# Paired replacements in a minibinder against carbamoyl-phosphate synthase

The target is the glutamine-hydrolyzing carbamoyl-phosphate synthase from Eubacteriales, possibly one domain of it.

Target sequence: MGIAKTFPDALYKGIIATGIKLPKKGGAILMTVRDTDKPELIQLAEEFEKLGFELYATGKTANMLNNQGIATNAVKKIGEGEPNLLDLIESGKISLIINTPTKGRKPERDGFKIRRKAVEMSIPCLTSLDTARAVLECIKLGKNEKDLGVLDLSVFNN

Starting binder sequence, the first baseline: NNKEEERRRKVEEIRKRVLKYMYYSKDTEVVKKLFYAYDFLKEVEQDEDYDKDLDRLVEASDDEMAKLLIELLEEYLRQ

A model of the two together, with the target as the first chain:
């Protein structure tokens, strides 16, 4: 039993436990990332769009993605008026949030407010593009489960 | 710098232990919490305010490490 089989299975098991589902009509991802992450986000967003996710992002991020041909709905930051990203999260449209905050442990920061709201709404909120990429790859793997064999979550929980 | 490099090594150790723990766990809620804790480790890696917590995690057994990390995540989310 190789260790390599354990690591992909553990991430897949975790993703299933969060309740993230394969894209259907209305599945949507909210993205608000720090400037240094924006170049890497382009690749992820393109792949999420190809999987059928509807994309939402704050202003600069939305403009950047749209300029790259990745259809993205712009949403206001907290404090830029209404409706803003908290209103969007409360609407129930968002199935996944990707928010890479600037450093700091301060409760008043926008990232903290986003994560708190996500917990209240039971929406998965990822704070690392590394994790977001892992989620993307696991979703892609799930589309081919019958080709790759099945790792049932119930097996891990028995 | 040297402190940041040391922090990255410790976090990587914890990442590997968390994945192994998730794989063998039979408790779906623990698996879900540890997935979010795995994601949260990026914050731990980037913020020296967690250095004491990180040392506790490294020194703990896998069972205690999982408990402590989940507690730390829950504290982080309540702020």
């Amino acid at each position: 039993m190789g260790i390599a089989k354990t690591f992909p299975d553990a991430l897949y098991k975790g993703i299933i436990a969060t309740g993230i589902k394969l894209p259907k009509k209305g599945g949507a991802i909210l993205m608000t990332v720090r400037d240094t992450d924006k170049p890497e986000l382009i690749q992820l967003a393109e792949e999420f769009e190809k999987l059928g996710f509807e994309l939402y992002a704050t202003g600069k991020t939305a403009n950047m993605l749209n300029n790259q041909g990745i259809a993205t709905n712009a949403v206001k930051k907290i404090g830029e008026g209404e409706p803003n990203l908290l209103d969007l999260i409360e609407s129930g449209k968002i199935s996944l949030i990707i928010n890479t905050p600037t450093k700091g442990r301060k409760p008043e920061r926008d990232g903290f407010k986003i994560r708190r709201k996500a917990v209240e709404m039971s929406i998965p909120c990822l704070t690392s593009l590394d994790t977001a990429r892992a989620v993307l790859e696991c979703i892609k793997l799930g589309k081919n489960e019958k080709d790759l064999g099945v790792l049932d979550l119930s097996v891990f929980n028995n | 710098n040297n402190k940041e490099e040391e922090r990255r090594r410790k976090v990587e150790e914890i990442r590997k232990r968390v994945l192994k723990y998730m794989y063998y766990s039979k408790d779906t809620e623990v698996v879900k919490k540890l997935f979010y804790a795995y994601d949260f480790l990026k914050e731990v890696e980037q913020d020296e305010d967690y250095d004491k917590d990180l040392d506790r995690l490294v020194e703990a057994s896998d069972d205690e490490m999982a408990k402590l990390l989940i507690e730390l995540l829950e504290e982080y989310l309540r702020q």

Structures and binding outcomes in this document are all computed, and none should be read as a laboratory measurement.

## 1. Y23->A with F35->K

Y23, on the binder's first helix, packs against target T6, D9 and F156, and its backbone hydrogen-bonds to K13. F35, on the second helix, sits among target L11, G14, I15, T18, L126 and T131. What this double mutant is predicted to do to binding, relative to the baseline, is reduce it. Neither new side chain is placed with confidence. Both replacements remove an aromatic ring, and K35 probably also brings a charge into a largely apolar pocket. The baseline stays as it is.

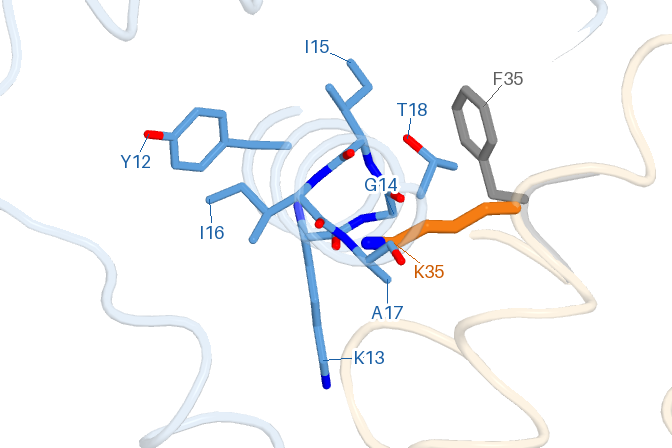
Close-up of F35->K laid onto the baseline's pose, with the old side chain in gray, the new one in orange and target residues K13, G14, I15, A17 and T18 among those in blue. Throughout, dashed lines are the polar contacts of just the one model drawn; the text follows the consensus of the predictions, so the two can differ.

## 2. L19->W with D47->R

L19, on the first helix, packs against target F7, A10 and L11. D47, in a loop, makes only slight contact with target G104 and R105. Predicted engagement of the target by this mutant wanes, and the baseline is kept. The model does not settle on a position for either new residue. Tryptophan is much larger than leucine and may not fit the space L19 occupies; R47 could also contribute, since it puts a positive charge near target R105.

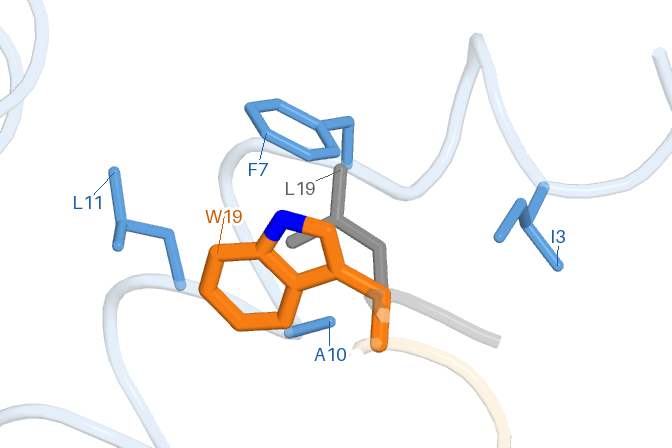
Close-up of L19->W, with target residues I3, F7, A10 and L11.

## 3. K26->T with Y50->F

K26, in the loop after the first helix, just grazes target N158. Y50, on the third helix, packs against target R105. In this mutant, the binder's modelled hold on the target is about the same, so the baseline is not replaced. Neither T26 nor F50 keeps a lasting contact, and Y76 no longer packs on target R115. Elsewhere, binder R15 gains a salt bridge with target D130, and D39 gains a hydrogen bond to S128. These gains may offset the losses, which suggests that the original contacts at 26 and 50 matter little.

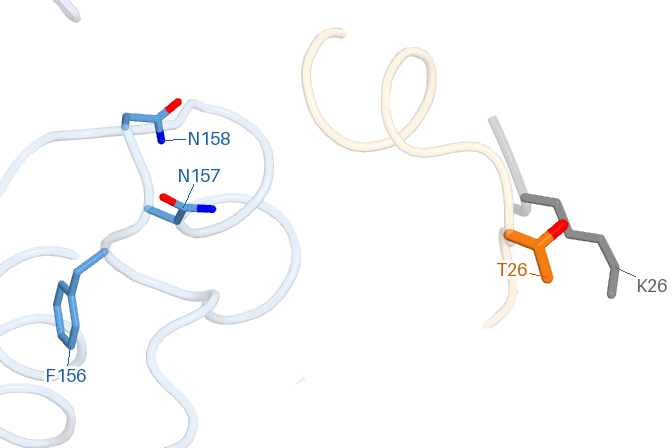
Close-up of K26->T, with target residues F156, N157 and N158.

## 4. M22->E with F35->L

M22, on the first helix, packs on target A10, while its backbone hydrogen-bonds to K13. F35 fills the same pocket between target L11, I15, T18 and L126 as before. For this mutant, the predicted binding affinity declines, and the baseline carries on. Neither replacement has a dependable modelled position. E22 sets a charge where an apolar side chain met alanine; L35 stays hydrophobic but is smaller than phenylalanine and lacks its ring. The pairing leaves their shares unresolved.

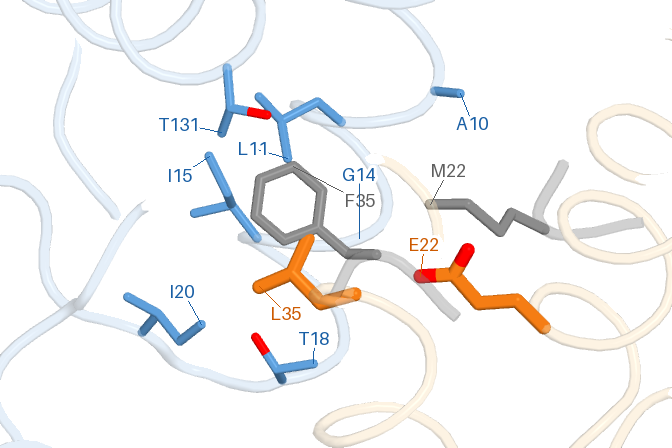
Close-up of F35->L and M22->E, with target residues A10, L11, G14, I15, T18 and T131 among those drawn.

## 5. F35->H with Y36->V

Here F35 changes together with its neighbor Y36, which packs on target T18 and P124 from the same helix. If the binder undergoes both replacements, its complex with the target is expected to form less readily. The baseline therefore stands. The model is unsure where H35 and V36 lie. Histidine keeps an aromatic ring but is smaller and more polar than phenylalanine, a likely handicap beside L11, I15 and L126. Valine offers less surface than tyrosine, so it may add to the loss.

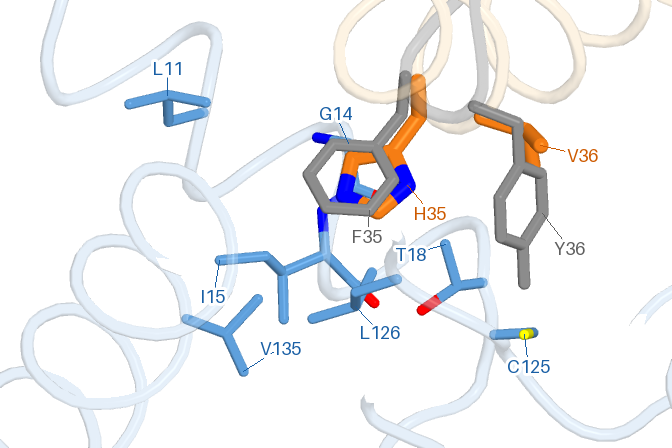
Close-up of F35->H and Y36->V laid onto the baseline's pose, with target residues L11, G14, I15, T18, C125 and L126 among those drawn.

## 6. K32->F with R78->S

K32, on the second helix, lies against target A17 and T18. R78, near the end of the fourth helix, hydrogen-bonds to target R116 through its backbone. What this mutant is predicted to do to binding, relative to the baseline, is reduce it, and neither replacement is retained. F32 and S78 both lack a trustworthy placement. One plausible reason is that a rigid ring suits the surface around A17 and T18 less well than lysine's flexible, charged chain.

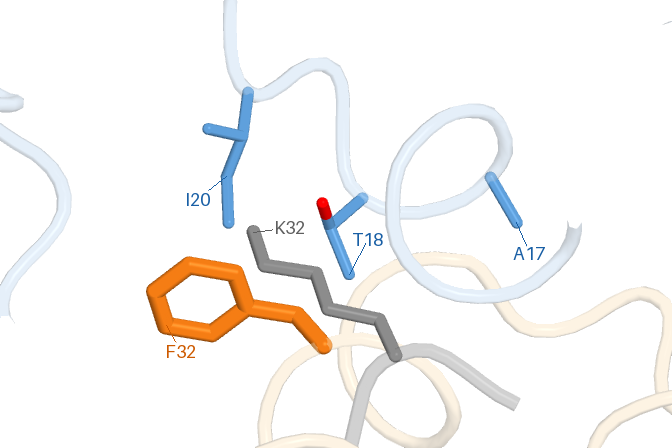
Close-up of K32->F, with target residues A17, T18 and I20.

## 7. D39->V with R78->W

D39, on the second helix, packs on target L126, T127 and T131. Its side chain hydrogen-bonds to T127 and T131, and its backbone also bonds to the target. R78 again contributes its backbone bond to R116. The mutant's engagement of the target is predicted to wane, leaving the baseline in place. Neither V39 nor W78 can be located reliably. Valine's side chain cannot form hydrogen bonds, so the polar contacts with the two threonines are probably lost.

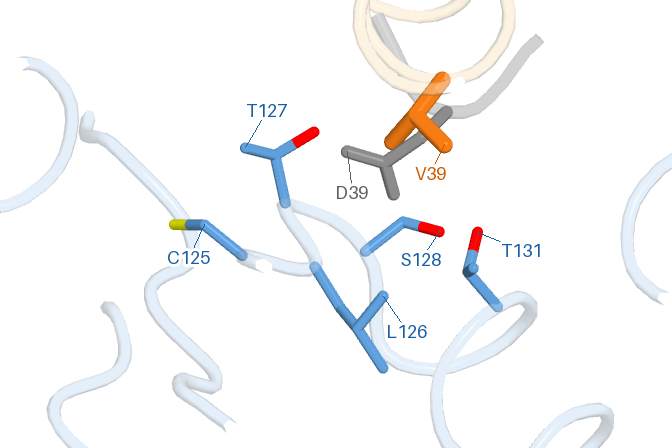
Close-up of D39->V, with target residues C125, L126, T127, S128 and T131.

## 8. M22->I with K32->Y

M22 packs on target A10, and K32 on A17 and T18, from the first and second helices. In this mutant, the binder's modelled hold on the target is weaker, and the baseline does not change. No reliable position emerges for I22 or Y32. Isoleucine is as hydrophobic as the site seems to ask, but it is shorter and branched, and may not reach A10 as methionine does. Y32 is another bulky ring in place of a flexible lysine.

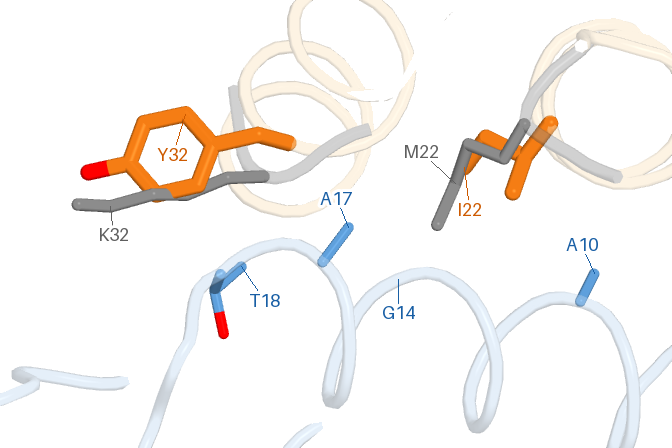
Close-up of M22->I and K32->Y, with target residues A10, G14, A17 and T18.

## 9. F35->S with Q79->Y

F35 is changed once more in its pocket on the second helix, along with Q79, at the chain's end, which packs on target F112. For this mutant, the predicted binding affinity declines, so the baseline is still the starting design. The model cannot place S35 or Y79 firmly. Serine is small and polar, and would probably leave much of the space between target L11, I15 and L126 empty. What Y79 contributes cannot be separated.

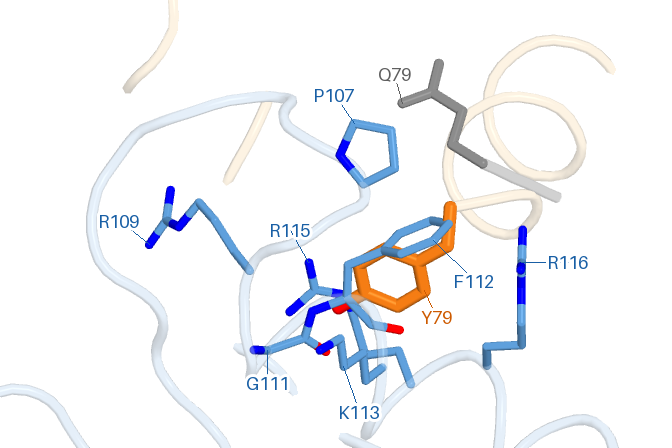
Close-up of Q79->Y laid onto the baseline's pose, with target residues R109, F112, K113, R115 and R116 among those drawn.

## 10. T28->K with D39->Q

T28, at the start of the second helix, only brushes target A17 and N157. D39 holds T127 and T131 through its side chain. If the binder undergoes both replacements, its complex with the target is expected to form more readily. K28 now packs on A17. Q39 hydrogen-bonds to the backbone of T127 and to T131, on which it also packs. Glutamine is longer than aspartate and uncharged, yet still forms hydrogen bonds, which may suit this site. The two effects are not isolated. Both K28 and Q39 enter the baseline.

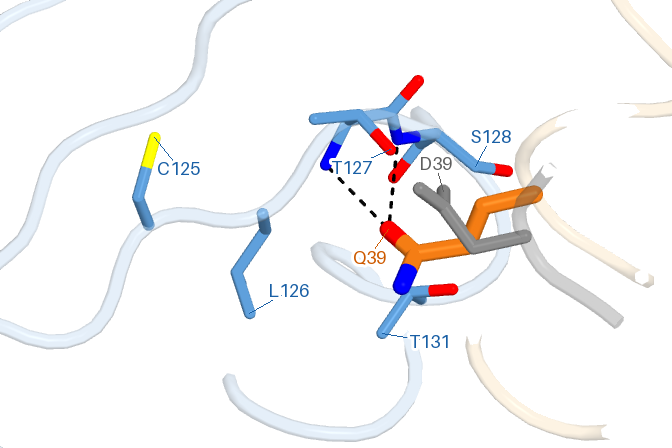
Close-up of D39->Q, with target residues C125, L126, T127, S128 and T131.

## 11. Y36->S with Q46->D

In the new baseline, Y36 packs on target T18. Q46, toward the end of the same helix, packs on target R34 and hydrogen-bonds to it. What this mutant is predicted to do to binding, relative to the baseline, is reduce it greatly; neither replacement is kept. S36 and D46 are both without a confident placement. Serine, like valine earlier, gives up most of tyrosine's surface. D46 could in principle pair with R34, so the loss of Y36 may weigh more, though this is unproven.

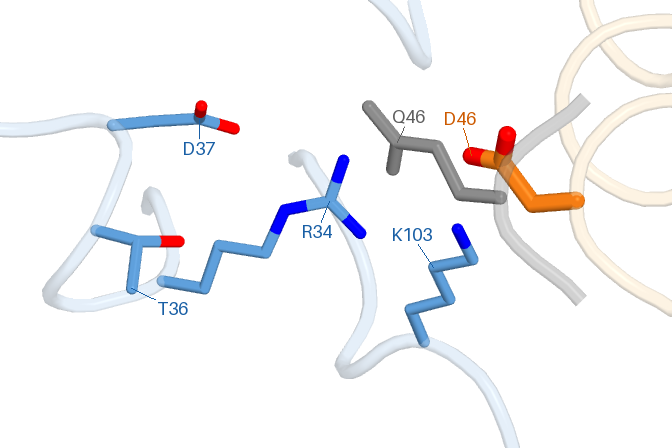
Close-up of Q46->D, with target residues R34, T36, D37 and K103.

## 12. Y38->R with D53->S

Y38, on the second helix, packs on target L11 and hydrogen-bonds to D130. D53, on the third, forms a salt bridge with target R105. Predicted engagement of the target by this mutant persists essentially unchanged, and the baseline is left alone. R38 exchanges the tyrosine's contacts for a salt bridge with D130, while S53 has no stable contact. R15 gains bonds to S128 and D130, but F35 stops packing on L11 and Y50 loses its bond to R105. Gains and losses plausibly balance.

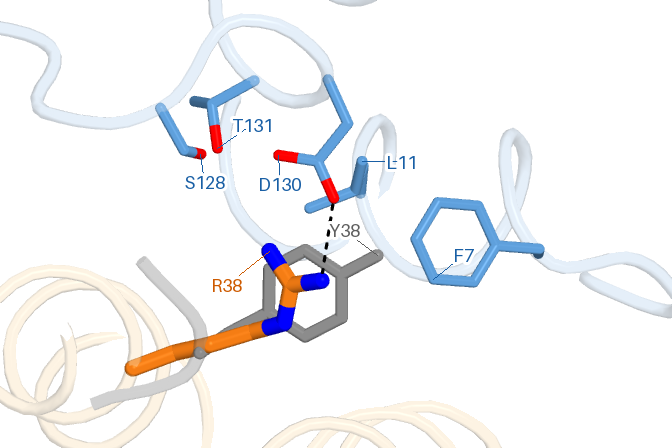
Close-up of Y38->R, with target residues F7, L11, S128, D130 and T131.

## 13. L19->W with D47->Y

L19 packs on target F7, A10 and L11, and D47 now hydrogen-bonds through its side chain to the backbone of G104. In this mutant, the binder's modelled hold on the target is much weaker, and both original residues remain in the baseline. The poses for W19 and Y47 are too uncertain to interpret. Tryptophan's bulk is again a likely problem at 19, although D47 changes in both mutants that carry it.

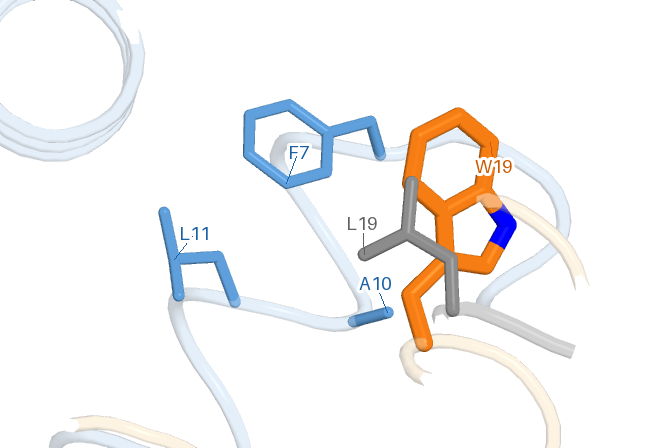
Close-up of L19->W, with target residues F7, A10 and L11.

## 14. L19->Q with Y38->K

L19 meets the same three target residues, and Y38 touches L11 and D130. For this mutant, the predicted binding affinity declines sharply, and the baseline holds. Q19 and K38 have no settled modelled position. Glutamine is polar where leucine faces F7, A10 and L11, so it probably pays a cost there. K38 has the positive charge to attract D130, but whether it does so cannot be told.

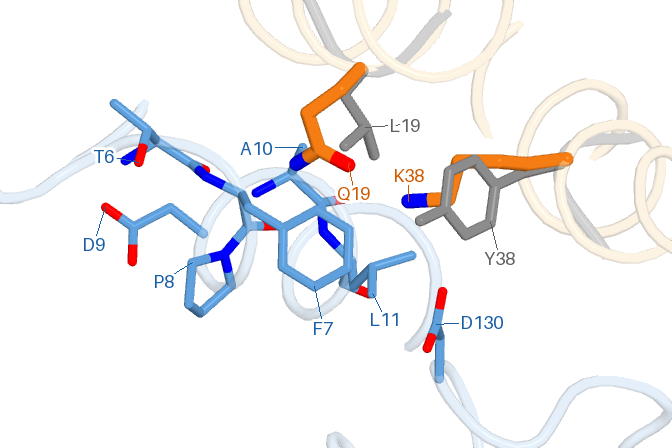
Close-up of L19->Q and Y38->K laid onto the baseline's pose, with target residues F7, D9, A10, L11 and D130 among those drawn.

## 15. M22->Q with L77->F

M22 packs on target A10, and L77, on the fourth helix, has only marginal contact with F112. If the binder undergoes both replacements, its complex with the target is expected to form far less readily. The baseline is unaltered. Neither Q22 nor F77 is placed dependably. Glutamine is close to methionine in length but polar, which suggests that the site needs a hydrophobic side chain as well as a long one.

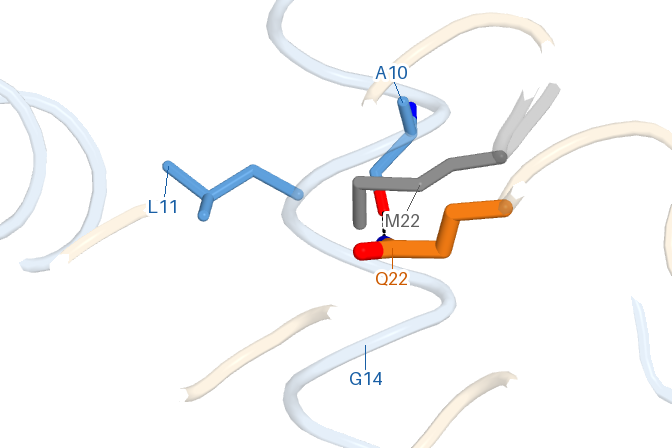
Close-up of M22->Q, with target residues A10, L11 and G14.

## 16. M22->I with Q39->K

M22 faces A10, and Q39 hydrogen-bonds to T131 and to the backbone of T127. What this mutant is predicted to do to binding, relative to the baseline, is reduce it greatly, so M22 and Q39 stay. The model commits to no position for I22 or K39. Isoleucine again shortens and branches the chain, and lysine replaces a neutral side chain with a positive one. Either could be responsible.

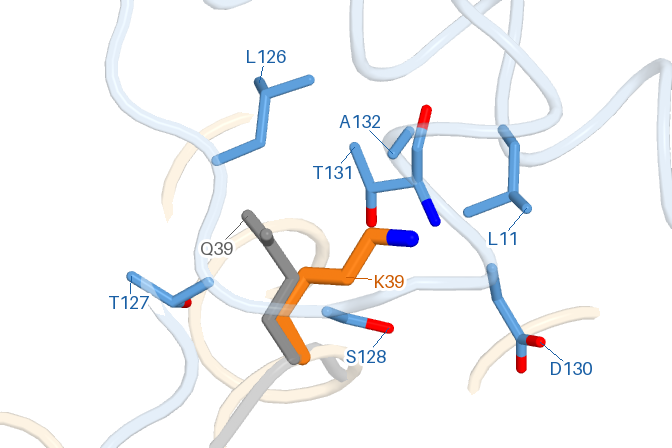
Close-up of Q39->K laid onto the baseline's pose, with target residues L126, T127, S128, D130 and T131 among those drawn.

## 17. K20->L with L77->R

K20, on the first helix, has no lasting contact with the target, and L77 scarcely meets F112. Predicted engagement of the target by this mutant intensifies greatly. L20 packs on target F7, as K16 now does, while R77 has no stable contact. Salt bridges also appear from E4 to K103 and from R15 to D130, though Y50 and Q79 let go of R105. A hydrophobic leucine beside a phenylalanine is a likely benefit, but R77 is not ruled out as a contributor. Both replacements join the baseline.

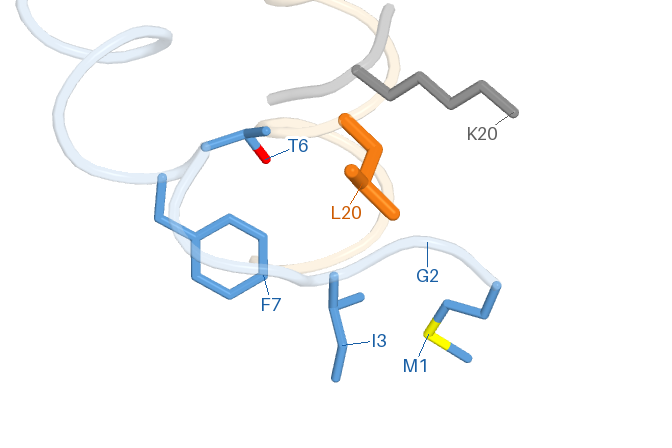
Close-up of K20->L, with target residues M1, G2, I3, T6 and F7.

## 18. F40->K with K42->R

F40, on the second helix, makes slight contact with target T127, and K42 packs on P101 and S128. In this mutant, the binder's modelled hold on the target is much weaker, and the baseline is retained. K40 has no stable contact, and R42 only skims R34, S128 and D130. E4 loses its salt bridge with K103, and Q39 loses its packing on L126 and its backbone bond to T127. Since R42 keeps the positive charge, charge alone does not explain the drop.

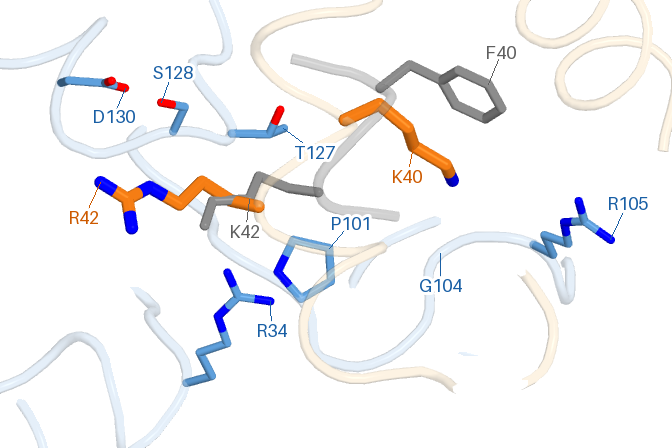
Close-up of K42->R and F40->K, with target residues R34, P101, R105, T127, S128 and D130 among those drawn.

## 19. Y23->M with Q39->E

Y23 packs on target T6 and D9, with its backbone bonded to K13, and Q39 holds T127 and T131 while packing on L126. For this mutant, the predicted binding affinity declines sharply, and the baseline keeps both residues. M23 retains the tyrosine's contacts and adds A10; E39 retains the glutamine's and adds a side-chain bond to T127. The losses lie elsewhere: L20 leaves F7, and K28 leaves D152. The contacts at the replaced positions do not explain so large a drop.

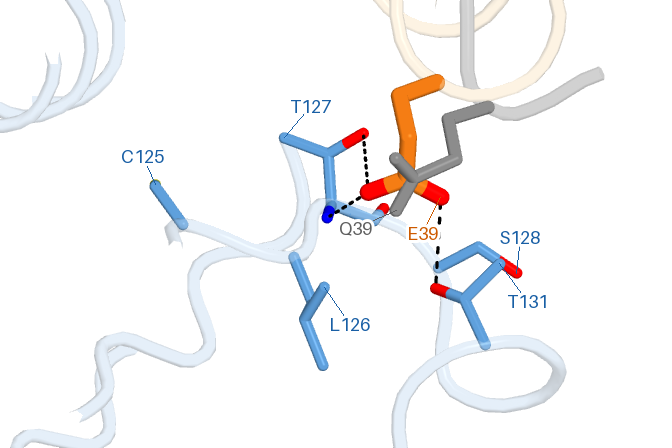
Close-up of Q39->E, with target residues C125, L126, T127, S128 and T131.

## The final design

The best design overall is the mutant from section 17, which carries K20->L, T28->K, D39->Q and L77->R. Its binding is predicted to be far stronger than that of the starting design.

Final binder sequence: NNKEEERRRKVEEIRKRVLLYMYYSKDKEVVKKLFYAYQFLKEVEQDEDYDKDLDRLVEASDDEMAKLLIELLEEYRRQ

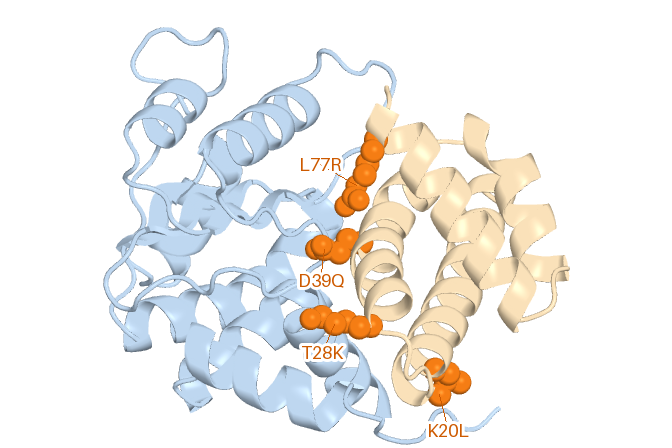
The whole final complex, with the target in pale blue, the binder in pale orange and the side chains that differ from the start as orange spheres.

## What this target wants from a binder

The predictions favor a binder whose first two helices carry most of the interface. On the first, position 19 favors leucine against target F7, A10 and L11; tryptophan and glutamine both accompany losses. Position 22 favors methionine, long and hydrophobic, over glutamate, glutamine or isoleucine. Leucine at 20 adds contact with F7 in the best design, though it arrives together with R77. Tyrosine at 23 is the safer choice, for reasons the contacts leave unclear.

On the second helix, position 35 favors phenylalanine: lysine, leucine, histidine and serine all appear in weaker mutants. Y36 is best left large, and K32 is best left as lysine rather than an aromatic residue. Position 39 seems to want a neutral side chain that can hydrogen-bond to T127 and T131. Glutamine fits that description, while valine, lysine and glutamate all accompany losses. K28 suits a site near D152, with which it forms a salt bridge in the final model. Position 38 tolerates arginine, at least alongside S53, because D130 can pair with it.

The things to avoid are polar or charged side chains facing F7, A10 and L11, small ones in the F35 pocket, and oversized ones at 19. Changes at the edge, such as K26->T and Y50->F, appear to matter little. Because every mutant combines two replacements, each of these preferences remains an inference about a position, not an isolated effect.